# A nanobody against a myxobacterial arsenate reductase family protein

A lysine on one of the target's strands marks this site, offering a charged tip for hydrogen bonds and a long hydrocarbon stem for packing. The target is an arsenate reductase family protein from a Myxococcales bacterium, and the binder is a nanobody. Every structure and binding effect described here is inferred by computation, not observed in an experiment.

Target sequence: MITLYGIPNCGSVKKAKDWLKDKGIDFQEVNWKKRPITRSEMSRFVEVKGLDVILNRRGMTWRKLGLKDQNLSPGELLDQLLEHQGLMKRPVIDKGGALIVGYDADAYEDFF

Starting nanobody: EVQLVESGGGLVQAGGSLRLSCVASGIDFESSSLAWYRQPPGNERDWVATIIRSNTYYADSVKGRFTVSRDNAKNTLYLQMNSLEPEDTATYYCWDFDNDIWGQGTLVTVSS

The predicted pose of the binder on its target:
Amino acid sequence: MITLYGIPNCGSVKKAKDWLKDKGIDFQEVNWKKRPITRSEMSRFVEVKGLDVILNRRGMTWRKLGLKDQNLSPGELLDQLLEHQGLMKRPVIDKGGALIVGYDADAYEDFF
Amino acid sequence: EVQLVESGGGLVQAGGSLRLSCVASGIDFESSSLAWYRQPPGNERDWVATIIRSNTYYADSVKGRFTVSRDNAKNTLYLQMNSLEPEDTATYYCWDFDNDIWGQGTLVTVSS
């Protein structure tokens, strides 16, 4: 089963979904505004890819929360991700345990 | 009629190496997306590594220490495990994503 995590009004999420549909690849979609990503799910994303890949340190939510200057531990950053899921890069796509983050058509050709 | 059979597990000292094998039958091996998972005692199965065609993907915890590969002529998936730690102790399973078929597993015990 392929599962796509994101929000529907994001350009990268739209591009990823369009790519999958154009290739005839079935997937389940998780909109985290309707069903928040659980601690178990987020912990696994971080364990598989690392915080540097998962966190969007260049996004509006990161700047609004002022996280750059707080020197948060990895555990504290996970708590911030869970509370403010807009901190997560999107989409995150799970194919049988392996993850791909963001939209990159060349990477998608290798992964799917 | 799809079958996956793991072998190569055993007892090894920390810092040591093992190579696991998974022999597949009844599948189109070259086109399959294949993975290694492990189940530590008393825990859930964790994703370890995936091979899709010639591309490999690894969990952060094993990156740099484990290498997944395959021999299409022998229908065999491999996991080379180096610099083993006690935390690597688990039953290791191979998994075929396309058929959703698991092997029966091979036990790896890493002693300190």

Numbering runs sequentially along each chain, without an antibody scheme. The lysine is target K95, which hydrogen-bonds to binder S33 and lies against binder I52 and F97. The site also includes the target's N-terminus, the turn at G96 and G97, a helical patch around V48 and the tail from E109 to F112.

Each mutant is made from the incumbent, the best design so far, and compared with it. All mutations are in the binder.

## CDR2, CDR3 and the target's lysine

The first mutant combines I52Q and F97I, and its predicted binding is much weaker. In the starting design, I52 rests against target K95 and F111, while F97 covers target M1, I2, K95 and G96. The mutant has no reliable placement on the target. A polar amide at a greasy contact and the loss of a flat ring are both plausible causes.

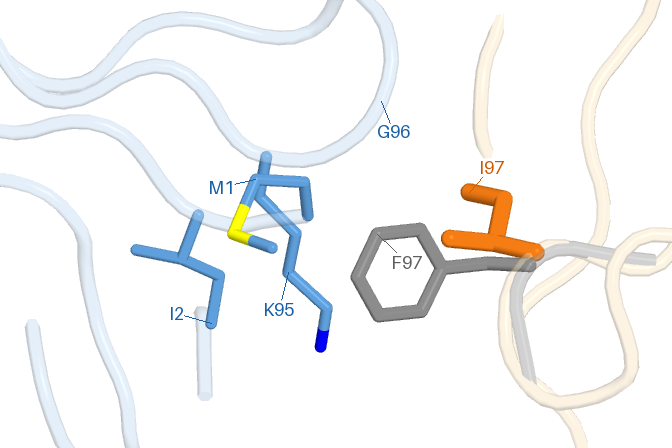
F97I, overlaid on the earlier pose near target M1, I2, K95 and G96, with the old side chain gray, the new one orange and target residues blue. In every panel, a dashed line is a polar contact in that particular model; the text follows the consensus of the predictions, so the two can differ.

N99S, in CDR3, is superior by the score and becomes the incumbent. Neither asparagine nor serine keeps a consistent contact with the target, so the contacts do not explain the gain.

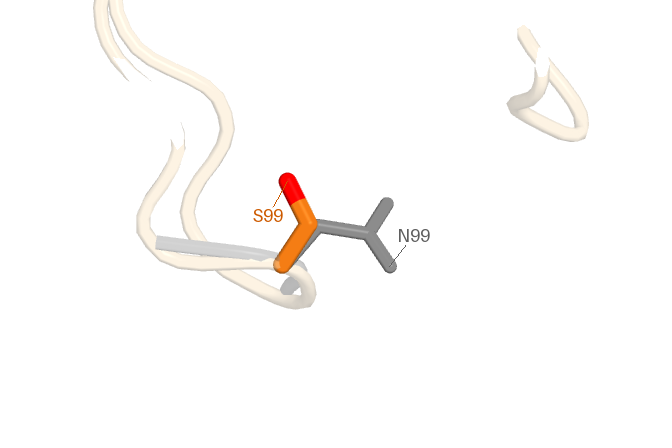
N99S, with no target residue near enough to draw.

## CDR2 and the target's tail

With I52L and Y57N, predicted binding is greatly reduced. Both original side chains lean on target F111, and after the change the binding mode is uncertain. Leucine branches at a different point from isoleucine, and asparagine has no aromatic face, so either could disturb the packing around that ring.

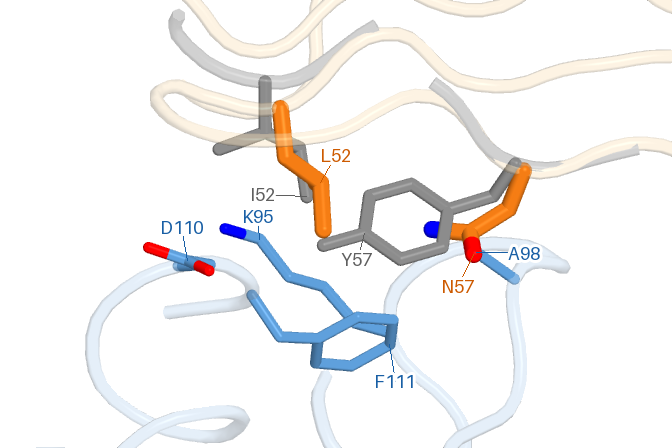
I52L and Y57N, overlaid on the earlier pose near target K95, A98, D110 and F111.

N55P with A59S is predicted to destabilize the complex severely. N55 sits against target D110, while A59 only grazes target V48. No dependable pose emerges for the mutant. Proline restricts the backbone and might distort CDR2, although the serine's share cannot be separated.

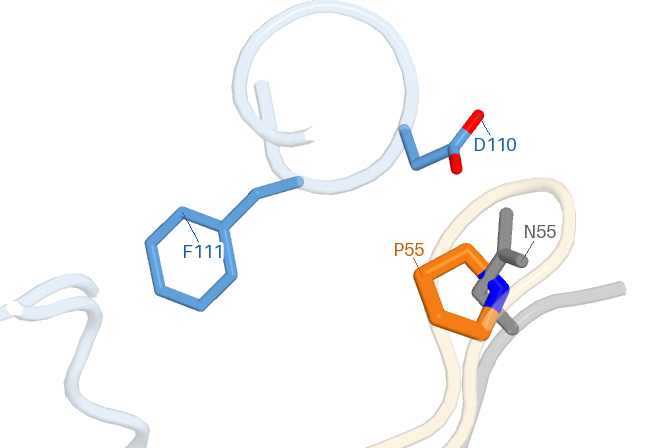
N55P, overlaid on the earlier pose beside target D110 and F111.

R53K is far inferior by the score. Arginine hydrogen-bonds to the backbone of target E109, D110 and F112, and lysine keeps the bonds to E109 and F112 but not D110. Binder N55 also loses its packing on D110, and binder D60 loses a backbone hydrogen bond with target V48.

New contacts do not compensate: binder W47 and T50 bond to the target's G96 backbone, and binder Y57 meets target A98. Since the positive charge is retained, the likely difference is arginine's broad guanidinium group, which can reach more backbone oxygens at once.

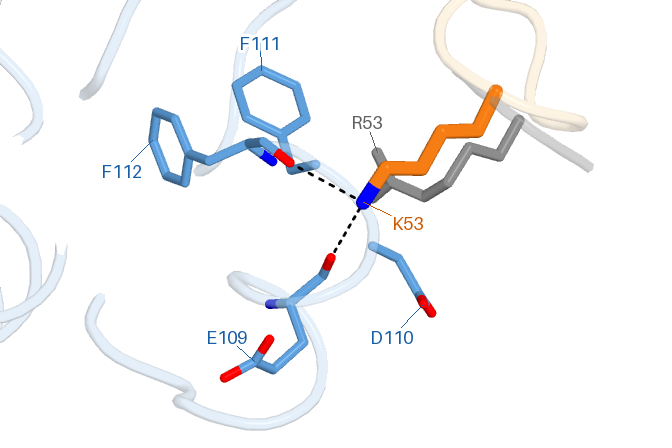
R53K beside target E109, D110, F111 and F112.

## The face over the target's N-terminus and strands

F97W makes predicted binding much weaker. Phenylalanine's contacts with target M1, I2, K95 and G96 give way to an unresolved pose. Tryptophan is also aromatic and hydrophobic, which suggests that the size and shape of the ring matter here.

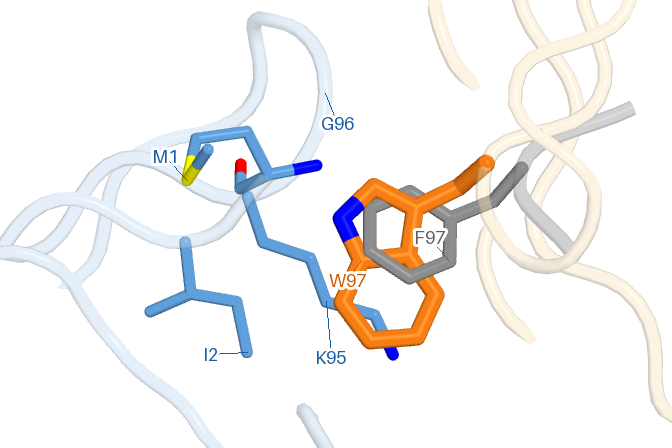
F97W beside target M1, I2, K95 and G96.

T50L and I52W together fall far below the incumbent by the score. T50 only brushes target A98, and I52 fits against target K95 and F111. Both replacements add bulk, so crowding may be why the mutant finds no convincing position.

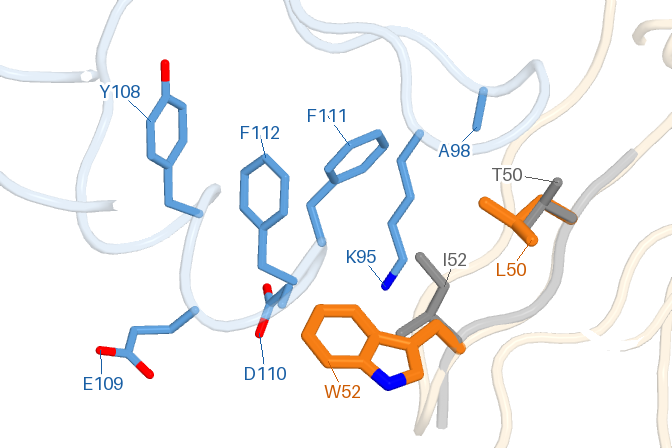
T50L and I52W, overlaid on the earlier pose near target K95, A98 and Y108 through F112.

For N55Q with F97Y, predicted binding is sharply reduced, and the new contacts cannot be assigned with confidence. Glutamine lengthens the side chain beside target D110, and tyrosine adds a hydroxyl to the ring over target M1 and I2. Either modest addition might upset a close fit.

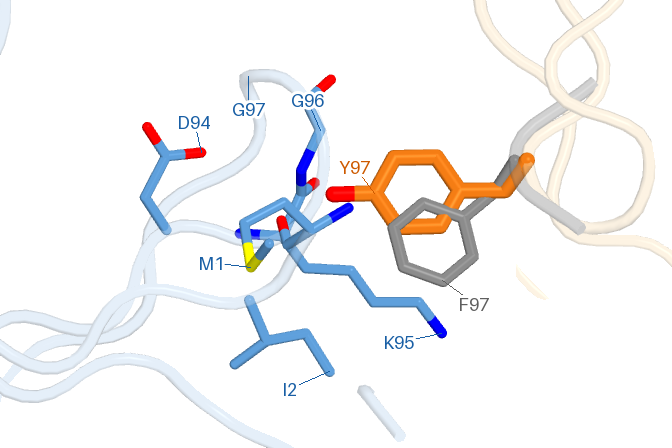
F97Y, overlaid on the earlier pose near target M1, I2 and D94 through G97.

## Beside the target's aspartate

N55L is predicted to destabilize the complex greatly. Asparagine's contact with target D110 gives way to an uncertain pose, and here a single mutation is responsible. Leucine is similar in size but nonpolar. Asparagine's compact amide may suit the acidic neighbor better, or its backbone preferences may help shape the loop.

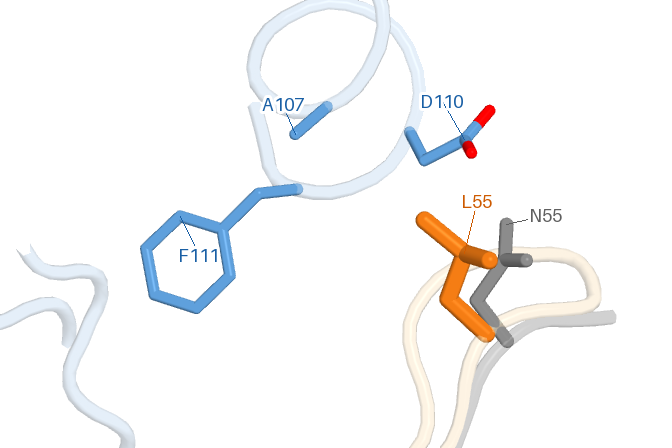
N55L, overlaid on the earlier pose near target A107, D110 and F111.

The pair I52V and N55R is far inferior by the score. Valine shortens the side chain against target K95 and F111, while arginine could in principle pair with target D110. Yet no trustworthy pose results, so a complementary charge is not enough in this combination.

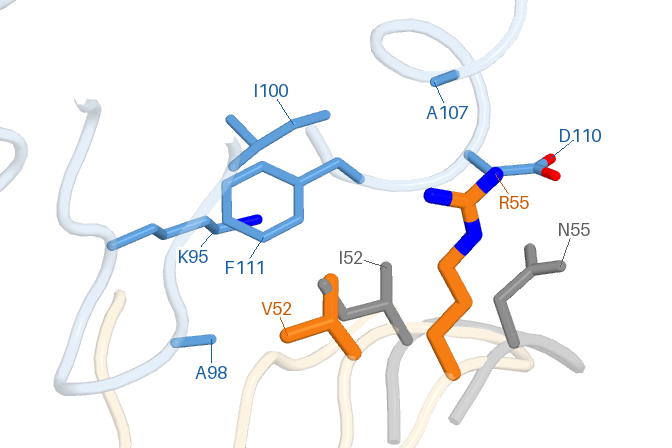
I52V and N55R near target K95, A98, D110 and F111.

## Around the target's glycine turn and tail

With A35S and Y58H, predicted binding is improved, and both mutations are carried forward. A35 has no lasting target contact, whereas S35 just reaches target G96. Position 58 skims target V48 as either tyrosine or histidine. A small hydroxyl may suit the exposed backbone of the turn, but neither mutation can take the credit alone.

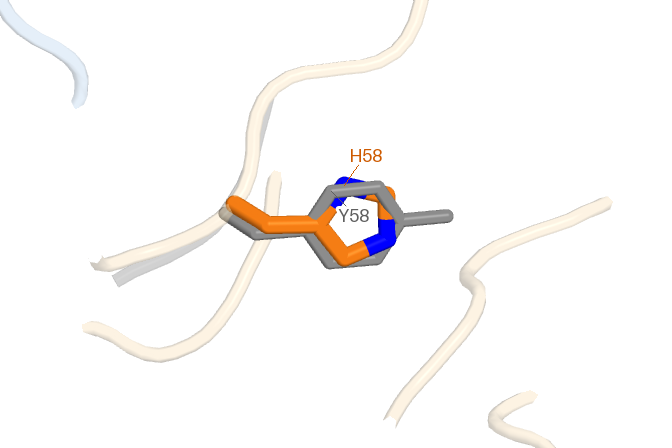
Y58H, with no target residue close enough to be drawn.

S35A with N55F leaves predicted binding much weaker. The first mutation removes the serine that brushes target G96, and the second replaces the amide beside target D110 with a large ring. The pose becomes unreliable. Earlier designs bind in the models with A35, which makes phenylalanine the likelier cause.

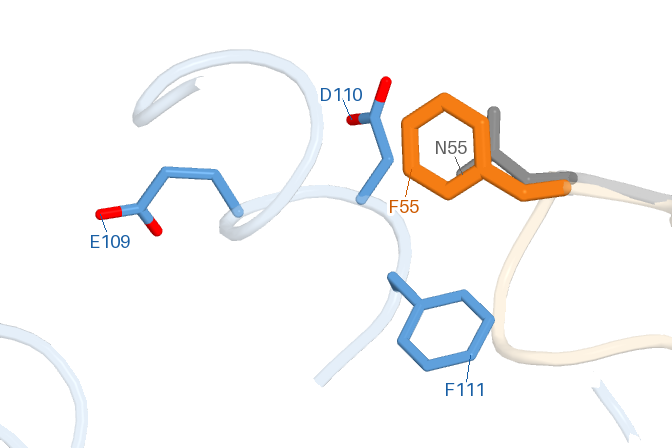
N55F, overlaid on the earlier pose near target E109, D110 and F111.

Combining I52L with R53Y is predicted to destabilize the complex heavily, with no clear binding mode remaining. Tyrosine is unlikely to reproduce arginine's hydrogen bonds to the target's tail, and leucine reshapes the contact with target K95 and F111. Their effects cannot be told apart.

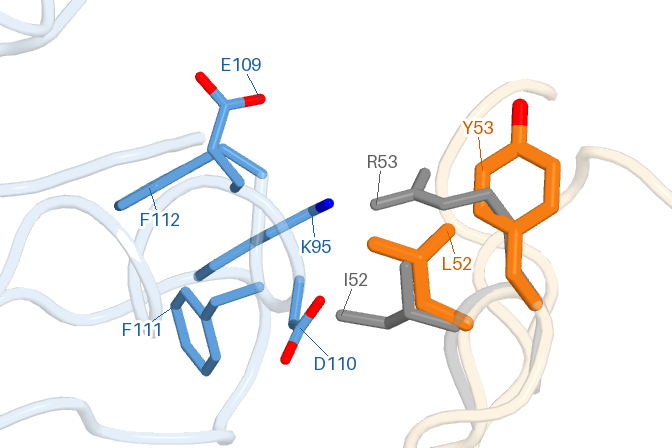
I52L and R53Y, overlaid on the earlier pose near target K95 and E109 through F112.

By the score, W95Q is far inferior. The binder's tryptophan lies on target G96, but glutamine holds no persistent target contact, and the nanobody adopts a different pose. Glycine leaves its backbone open to a flat ring, and a flexible amide is probably a poor substitute.

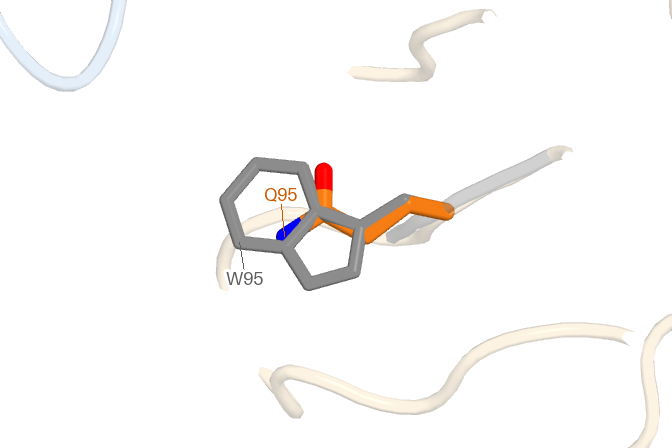
W95Q, with the old binder overlaid on the new pose and no target residue near enough to draw.

## From the helical patch to the lysine

A59M makes predicted binding stronger and joins the incumbent. Alanine only grazes target V48, while methionine lightly touches both E47 and V48. The longer, flexible side chain may cover a little more of the helix, though such faint contacts explain the gain only tentatively.

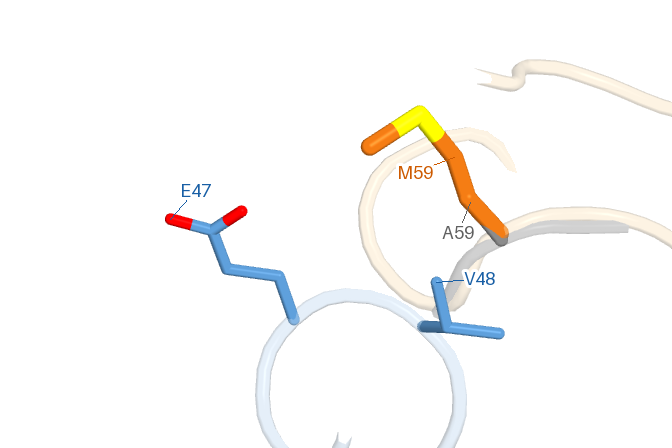
A59M beside target E47 and V48.

With S33A and F97L, predicted binding is greatly reduced, and no pose is well supported. Alanine lacks the hydroxyl that bonds to target K95, and leucine lacks the ring that spans target M1, I2, K95 and G96. Both weaken the chemical match to the lysine's surroundings in principle, and either could be responsible.

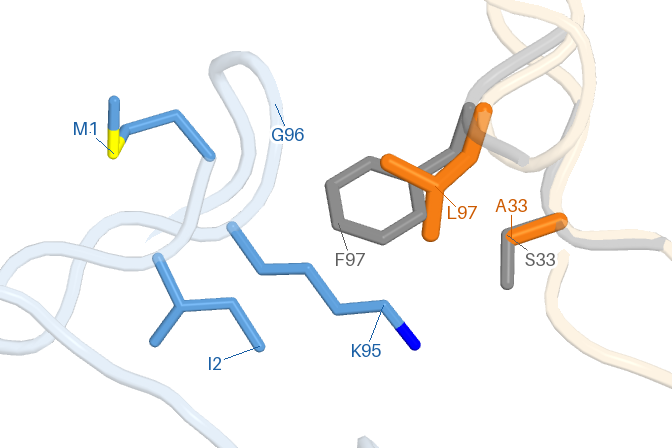
S33A and F97L, overlaid on the earlier pose near target M1, I2, K95 and G96.

## The whole interface

The best design carries A35S, Y58H, A59M and N99S. It is far superior to the start by the score, and its interface is predicted with confidence.

Final nanobody: EVQLVESGGGLVQAGGSLRLSCVASGIDFESSSLSWYRQPPGNERDWVATIIRSNTYHMDSVKGRFTVSRDNAKNTLYLQMNSLEPEDTATYYCWDFDSDIWGQGTLVTVSS

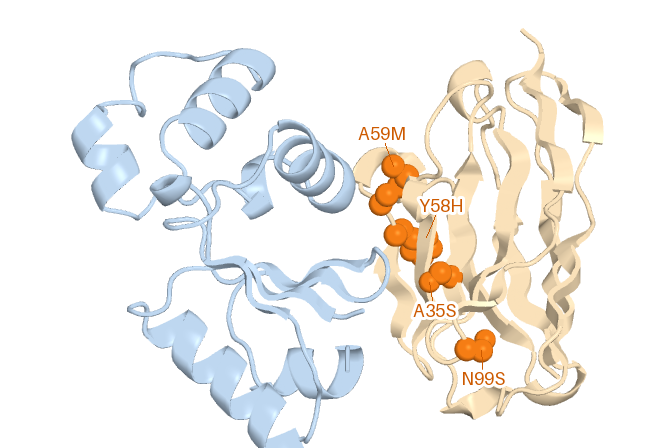
The final complex, with the target pale blue, the binder pale orange and side chains that differ from the start as orange spheres.

The predictions favor preserving the central contacts. The best evidence comes from single mutations, which support binder R53 for hydrogen bonds to the tail's backbone, the small polar N55 beside target D110, the flat W95 over target G96, and F97 across the target's N-terminus and K95. Binder S33 supplies a hydroxyl to K95, and I52 and Y57 provide hydrophobic packing on target F111, although these are changed only in pairs.

The framework also contributes in the final model. Binder Y37 bonds to the target's G96 backbone, and W47 lies against target V48, G97 and A98. Binder D60 makes backbone hydrogen bonds with target E47 and V48 and rests on K49 and G50. These framework positions are not tested by mutation.

The predictions argue against changing size or polarity in the center, even by conservative swaps such as R53K or F97W. They favor adjustments where contact is light or absent: methionine at binder position 59, serine at 99, and serine at 35 together with histidine at 58.